Client: The site on my target, a PilZ domain-containing protein from Rhizobiaceae, features a tryptophan on a strand, flanked by two arginines.

The target sequence: MTTVSPDSPEGRASTRKRTFFGAKIIFNDGRSVFDCTVRNLSDTGAMIQIENPLSAPNSFHLQLSDNRLWACQVRWRKINSMGIQFV

The starting 69-residue minibinder: SSELEEEMREIRREQKKLFEMYMRQMAEENGGEEPEFDEEEFRRFLREQMKSFRDFMRENFLGAEEEEQ

A model of the two together, with the target as the first chain:
């Protein structure tokens, strides 16, 4: 079964990056923190794993392992995951 | 394509469960009874979630933006 591979530019800023990082969802002025795992990351958004996605608000900050905070908005939810957009 | 169709079916099943969990959470916050399942509201909820998923993938992971006709 032979499939022609599409061109996959590497090193481009818009290229999807497959990573698995622990991260934190922070809201309620820092008083509420949920653990999550980032599964996919791009320059503009991410897909993350989270145990209780309905418990997170539609807007929050994502804290990565380097302690940087990213303002996020939720775009879709599944039972154990969600898609977020960086703002 | 068959994997995408299967994922879309799973999303529909999960979205009904998610909608029911949302309704339960609202009832707990208000101290009231769970509302009866409203199929028309669920279909609207589902349509919005599916649109958001497609738009999200297009904007953040698939790249090109195309107008729907």
């Amino acid at each position: 079964m032979t499939t022609v591979s599409p061109d996959s530019p590497e090193g481009r800023a818009s290229t999807r990056k497959r990573t698995f990082f622990g991260a934190k969802i922070i809201f309620n002025d820092g008083r509420s923190v949920f653990d999550c795992t980032v599964r996919n990351l791009s320059d503009t958004g991410a897909m993350i794993q989270i145990e209780n996605p309905l418990s997170a608000p539609n807007s929050f900050h994502l804290q990565l392992s380097d302690n940087r905070l990213w303002a996020c908005q939720v775009r879709w939810r599944k039972i154990n995951s969600m898609g977020i957009q960086f703002v | 394509s068959s994997e995408l169709e299967e994922e879309m079916r799973e999303i529909r099943r999960e979205q009904k469960k998610l909608f029911e969990m949302y309704m339960r959470q609202m009832a707990e916050e208000n101290g009231g009874e769970e509302p009866e399942f409203d199929e028309e509201e669920f279909r609207r909820f589902l349509r919005e979630q599916m649109k958001s998923f497609r738009d999200f993938m297009r904007e953040n992971f698939l790249g090109a933006e195309e107008e729907e006709q």

Consultant: All structures and binding effects here are computed, with no experimental test behind them. Each design is compared with its parent, the best so far.

Client: What does Ile11Leu + Phe53Gln + Glu59Met do to the binder?

Consultant: It ranks worse, with no reliable pose. Phe53, in helix 2, lies against that tryptophan, target Trp76, while the other two contribute little contact. Polar glutamine is probably a poor partner for the indole ring.

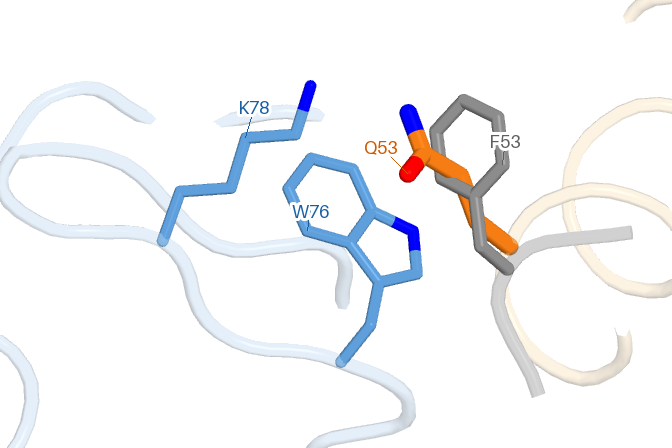
Phe53Gln near target Trp76 and Lys78, with the old side chain gray, the new orange and target residues blue. Only one of the repeated predictions is pictured each time, with dashes for its possible hydrogen bonds; the text counts only contacts that most of the models share.

Client: And Leu18Met + Glu59Lys?

Consultant: Predicted binding is weaker, and placement becomes uncertain. Leu18, in helix 1, meets target Leu54, Arg77 and Ile79. Flexible methionine may fit less well, or lysine may be repelled by target Arg75.

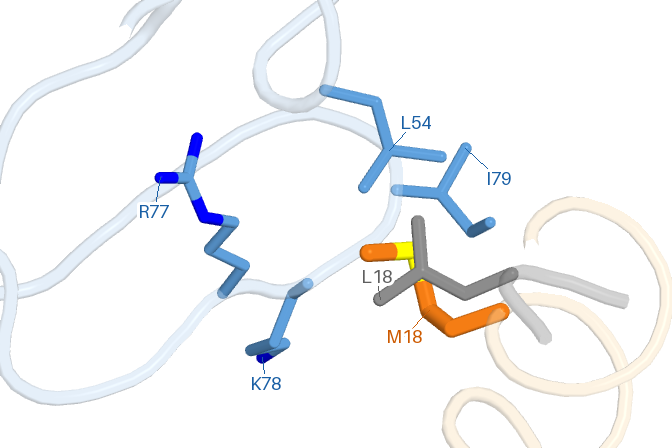
Leu18Met with target Leu54, Arg77, Lys78 and Ile79.

Client: What about Leu18Pro + Phe61Tyr?

Consultant: A predicted loss, without a dependable pose. Proline can disrupt helix 1. Tyrosine adds a hydroxyl to a helix 2 ring nestled among target Arg16, Asn40, Leu41, Ser42, Ala46 and Met47. Either could be responsible.

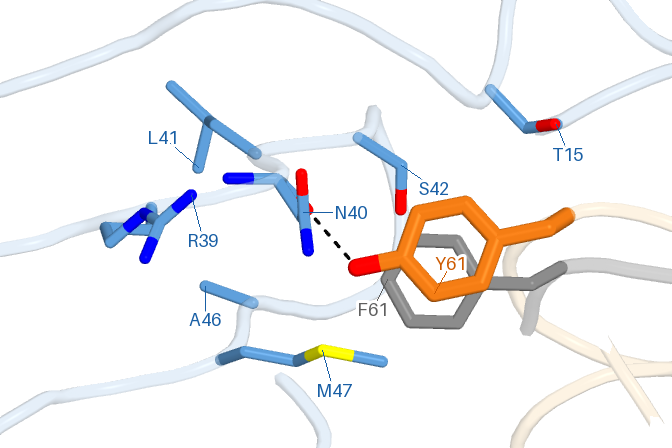
Phe61Tyr with target Asn40, Leu41, Ser42 and Met47.

Client: Gln25Asn + Asn60Lys + Phe61Met?

Consultant: This is predicted to be deleterious, with no clear docking. Gln25 only grazes the target, but Asn60 hydrogen-bonds to target Ser42 and Thr44. Long lysine may upset that polar fit, while methionine gives up the neighboring ring.

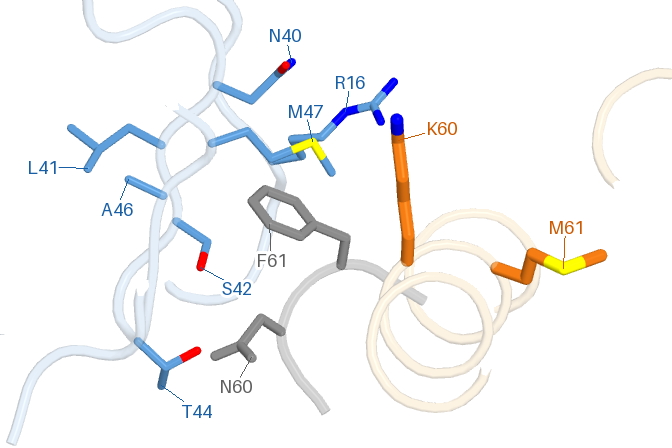
Phe61Met and Asn60Lys overlaid on the parent's pose, with target Ser42, Thr44 and Met47.

Client: How does Glu7Lys + Phe56Tyr + Asn60Phe fare?

Consultant: It ranks worse and finds no convincing pose. Phe56, in helix 2, rests on target Met47, Arg75, Trp76, Gly83 and Ile84, where a hydroxyl may not fit. Phenylalanine at 60 also cannot make side-chain hydrogen bonds. Glu7 has no steady contact to lose.

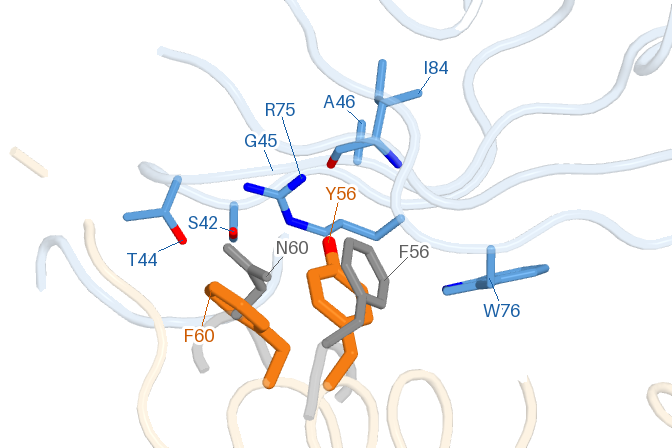
Phe56Tyr and Asn60Phe overlaid on the parent's pose, with target Thr44, Arg75 and Trp76.

Client: Glu7Asp + Met21Ser + Phe56Arg?

Consultant: Predicted binding weakens, leaving the arrangement unresolved. Serine is probably too small to replace Met21 against target Leu54, and arginine brings positive charge beside target Arg75.

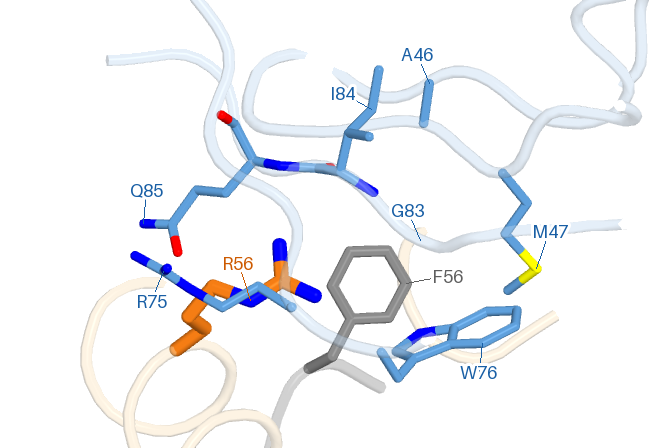
Phe56Arg overlaid on the parent's pose, with target Met47, Arg75 and Trp76.

Client: What happens with Glu14Trp + Gln49Leu?

Consultant: The result is a predicted loss with no trustworthy pose. Glu14, in helix 1, hydrogen-bonds to the backbone of target Ile79, and bulky tryptophan is unlikely to reproduce that. Gln49 only brushes target Trp76 and Arg77.

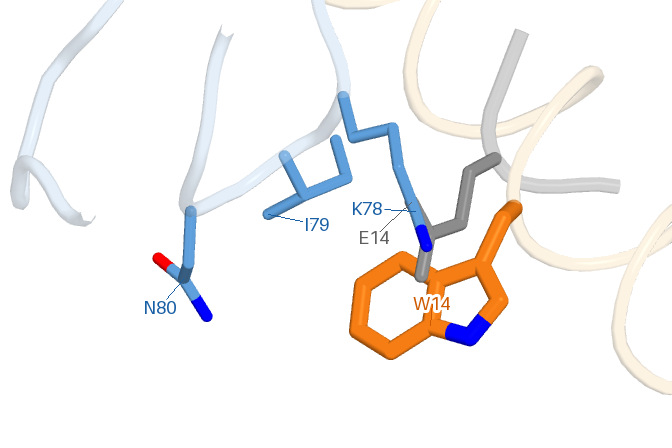
Glu14Trp overlaid on the parent's pose, with target Lys78 and Ile79.

Client: Glu7Asp + Phe56Leu + Glu59Lys?

Consultant: The design ranks worse, its placement in doubt. Leucine stays hydrophobic but may not cover the target's strands as a flat ring does. Lysine at 59 is also a suspect.

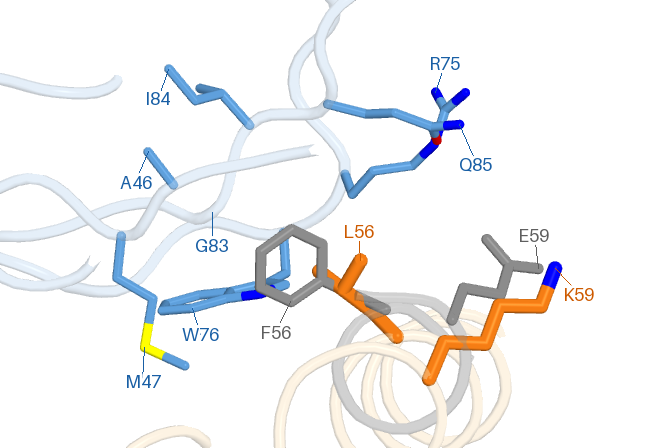
Phe56Leu and Glu59Lys overlaid on the parent's pose, with target Met47, Arg75 and Gln85.

Client: And Leu18Val + Gln49Ala?

Consultant: It is predicted to be neutral, so the parent stays. Val18 keeps target Ile79 and trades Leu54 and Arg77 for Lys78, which binder Ile11 now also reaches. Ala49 drops a marginal contact. The exchanges seem to balance.

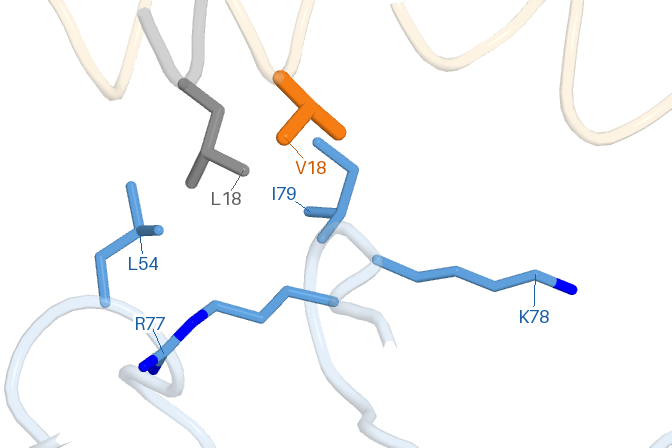
Leu18Val with target Leu54, Arg77, Lys78 and Ile79.

Client: Phe53Trp + Glu59Leu + Phe61Trp?

Consultant: Predicted binding is weaker, and no pose is credible. Larger rings may crowd target Trp76 and the pocket by target Leu41 and Met47, though the lost charge at 59 could also matter.

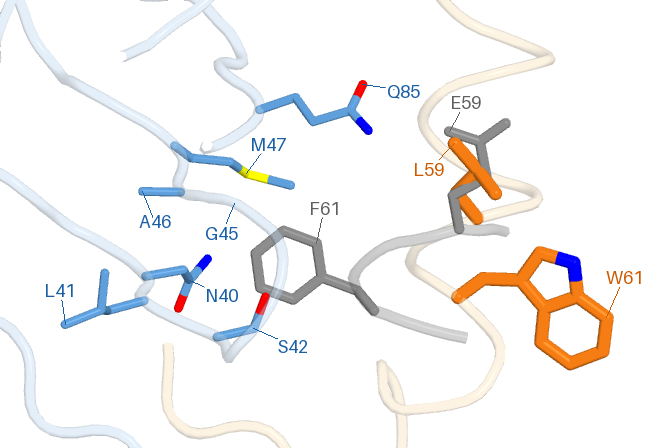
Phe61Trp and Glu59Leu with target Leu41, Met47 and Gln85.

Client: What about Ser52Leu + Phe61Tyr?

Consultant: It ranks worse, without a settled pose. Ser52 only skims target Arg75 and Trp76, so leucine might crowd them. Tyrosine at 61 now features in two losses, suggesting its hydroxyl is unwelcome, though it never appears alone.

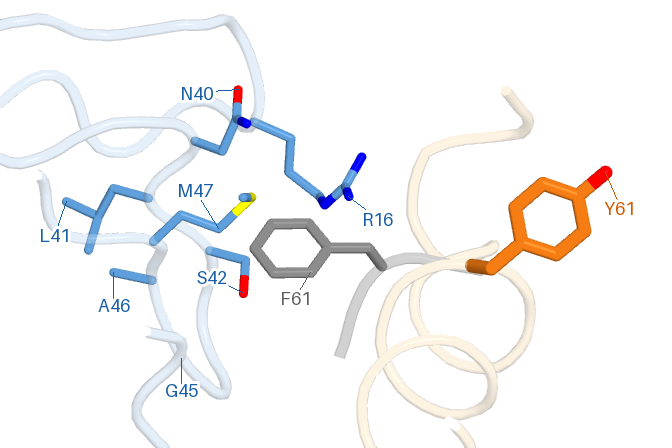
Phe61Tyr with target Arg16, Leu41, Ser42 and Met47.

Client: Glu10Asp + Glu14Gln + Leu18Val?

Consultant: A large predicted gain, and this becomes the parent. Asp10 forms a salt bridge with target Lys78, where glutamate had no steady partner. Gln14 keeps the backbone hydrogen bond to target Ile79 and also lies along Lys78. Val18 contacts both, and binder Ile11 now reaches target Trp76 and Lys78.

Helix 1 thus engages both the lysine's charged tip and its hydrocarbon stem. Since Val18 appeared in a neutral design, the gain probably needs one or both of the other substitutions.

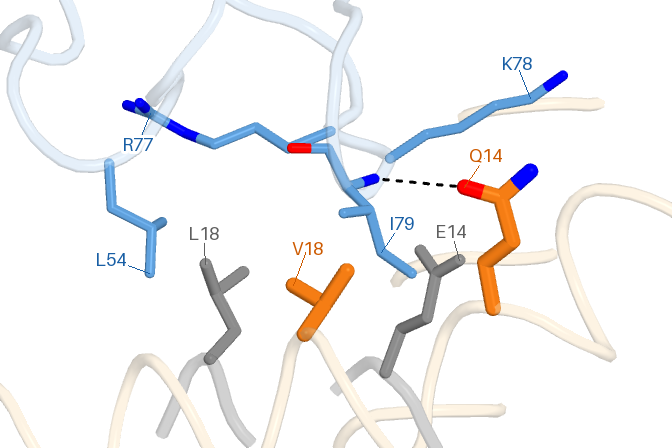
Leu18Val and Glu14Gln with target Leu54, Arg77, Lys78 and Ile79.

Client: How does Ile11Met + Leu62Phe compare?

Consultant: Predicted binding is stronger, so both are carried forward. Met11 keeps isoleucine's contacts with target Trp76 and Lys78, perhaps molding to them better. Phe62, in the loop after helix 2, grazes target Thr15 as well as Arg16. Binder Phe53 gains contact with target Lys78, and binder Asn60 a hydrogen bond to target Gly45's backbone. Neither substitution can take sole credit.

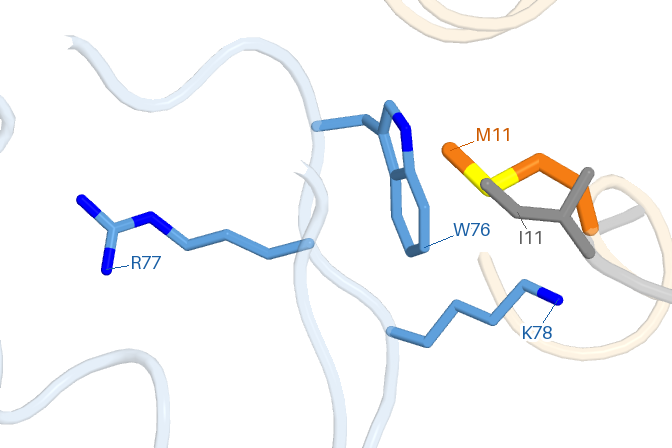
Ile11Met with target Trp76, Arg77 and Lys78.

Client: Glu3Arg + Gln25Lys + Glu36Pro?

Consultant: It ranks about level, and the parent stands. Early in helix 1, Arg3 forfeits a salt bridge with target Arg12 and sits near the like charges of target Arg16 and Arg18. Lys25 makes fuller contact with target Leu54, possibly compensating. Loop position 36 stays off the interface.

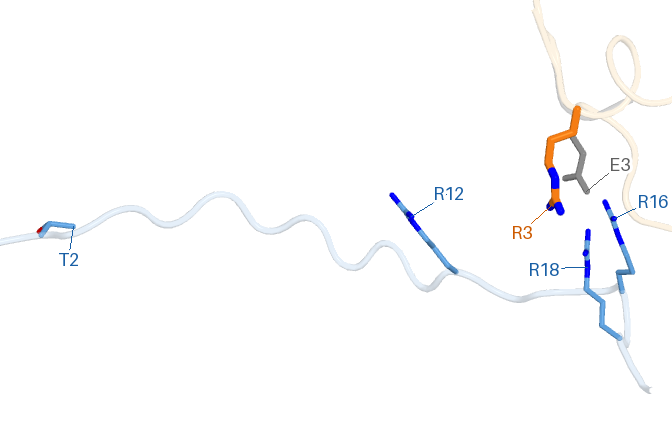
Glu3Arg with target Arg12, Arg16 and Arg18.

Client: Glu5Arg + Lys17Glu + Glu40Arg?

Consultant: No real change is predicted, so the parent remains. Positions 5 and 40 have no lasting target contact. Glu17 leans on target Ile79 as lysine did, suggesting that the stem matters more than the charge.

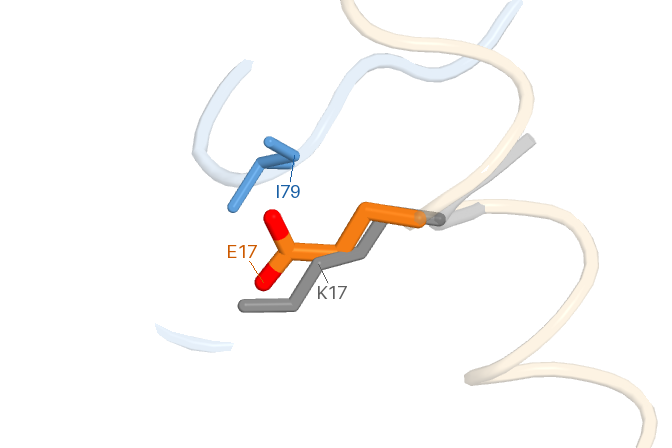
Lys17Glu beside target Ile79.

Client: And Glu3Arg + Glu68Ala?

Consultant: This is predicted to be neutral and is not kept. Arg3 gives up the bridge to target Arg12 and approaches target Arg16, while position 68 in the tail stays free. With no evident compensation, that bridge appears dispensable.

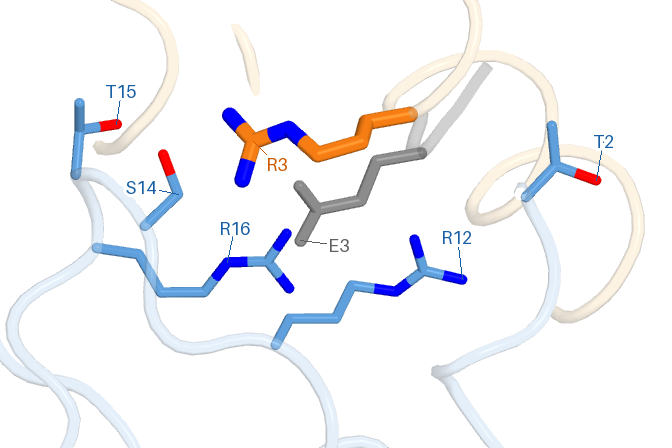
Glu3Arg with target Arg12, Thr15 and Arg16.

Client: Gln25Arg + Phe56Ala?

Consultant: Predicted binding is far weaker, and the pose shifts. Of the ring's target partners, Ala56 retains only Arg75. Binder Met57 loses target Met47, and hydrogen bonds from binder Tyr22 and Asn60 to target Arg77 and Gly45, respectively, disappear. Arg25 meets target Leu54 much as the tolerated lysine did, so the missing ring is the likelier cause.

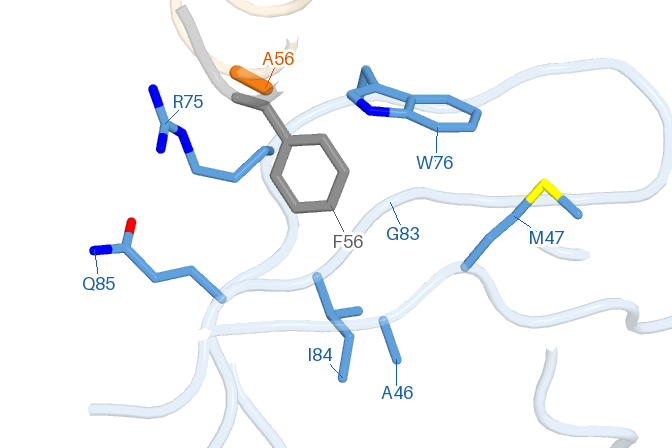
Phe56Ala with target Met47, Arg75, Trp76 and Ile84.

Client: What about Glu3Arg + Gln25Lys + Arg58Leu?

Consultant: It ranks much like the parent, which stays. Arg3 loses its hold on target Arg12, Lys25 rests against target Leu54, and position 58 remains without a partner. Binder Tyr22's hydrogen bond to target Arg77 also goes, apparently at little cost.

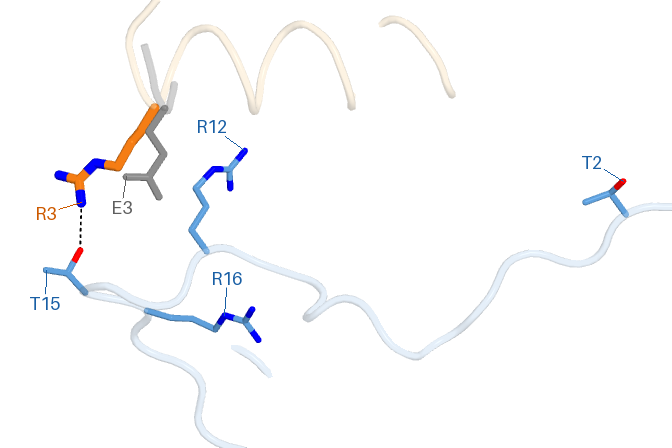
Glu3Arg with target Thr2, Arg12 and Arg16.

Client: Which design is best overall?

Consultant: The one carrying Glu10Asp + Ile11Met + Glu14Gln + Leu18Val + Leu62Phe. It ranks far better than the start, with a confidently predicted interface.

Its sequence: SSELEEEMRDMRRQQKKVFEMYMRQMAEENGGEEPEFDEEEFRRFLREQMKSFRDFMRENFFGAEEEEQ

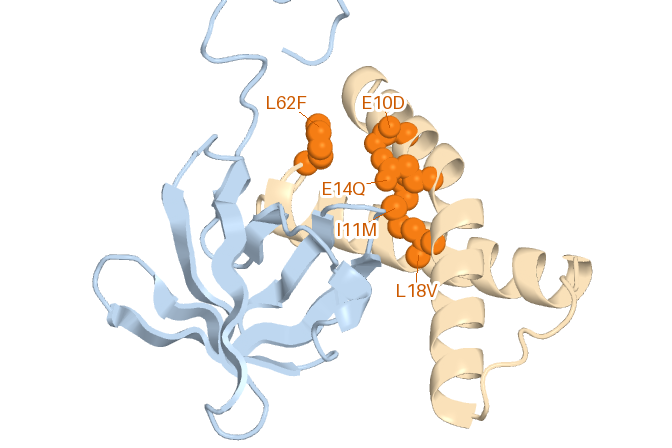
The final complex, target pale blue and binder pale orange, with side chains that differ from the start as orange spheres.

Client: So what does this target want?

Consultant: On binder helix 2, the predictions favor phenylalanine at 53 against target Trp76, at 56 across the strands by target Met47 and Gly83, and at 61 by target Leu41 and Ala46. Asparagine at 60 supplies hydrogen bonds to the target's turn from Ser42 to Gly45.

On helix 1, they favor surrounding target Lys78 and Ile79 with a short acid at 10, methionine at 11, glutamine at 14 and compact valine at 18, while Met21 and Tyr22 cover target Leu54. Charge at 3 and 17 seems to matter little.

They disfavor shrinking, enlarging or adding polarity to those three phenylalanines, proline within helix 1, bulk at 14 or 60, and lysine at 59, where the final design's glutamate pairs with target Arg75. Those warnings are inferences, since every substitution came with others.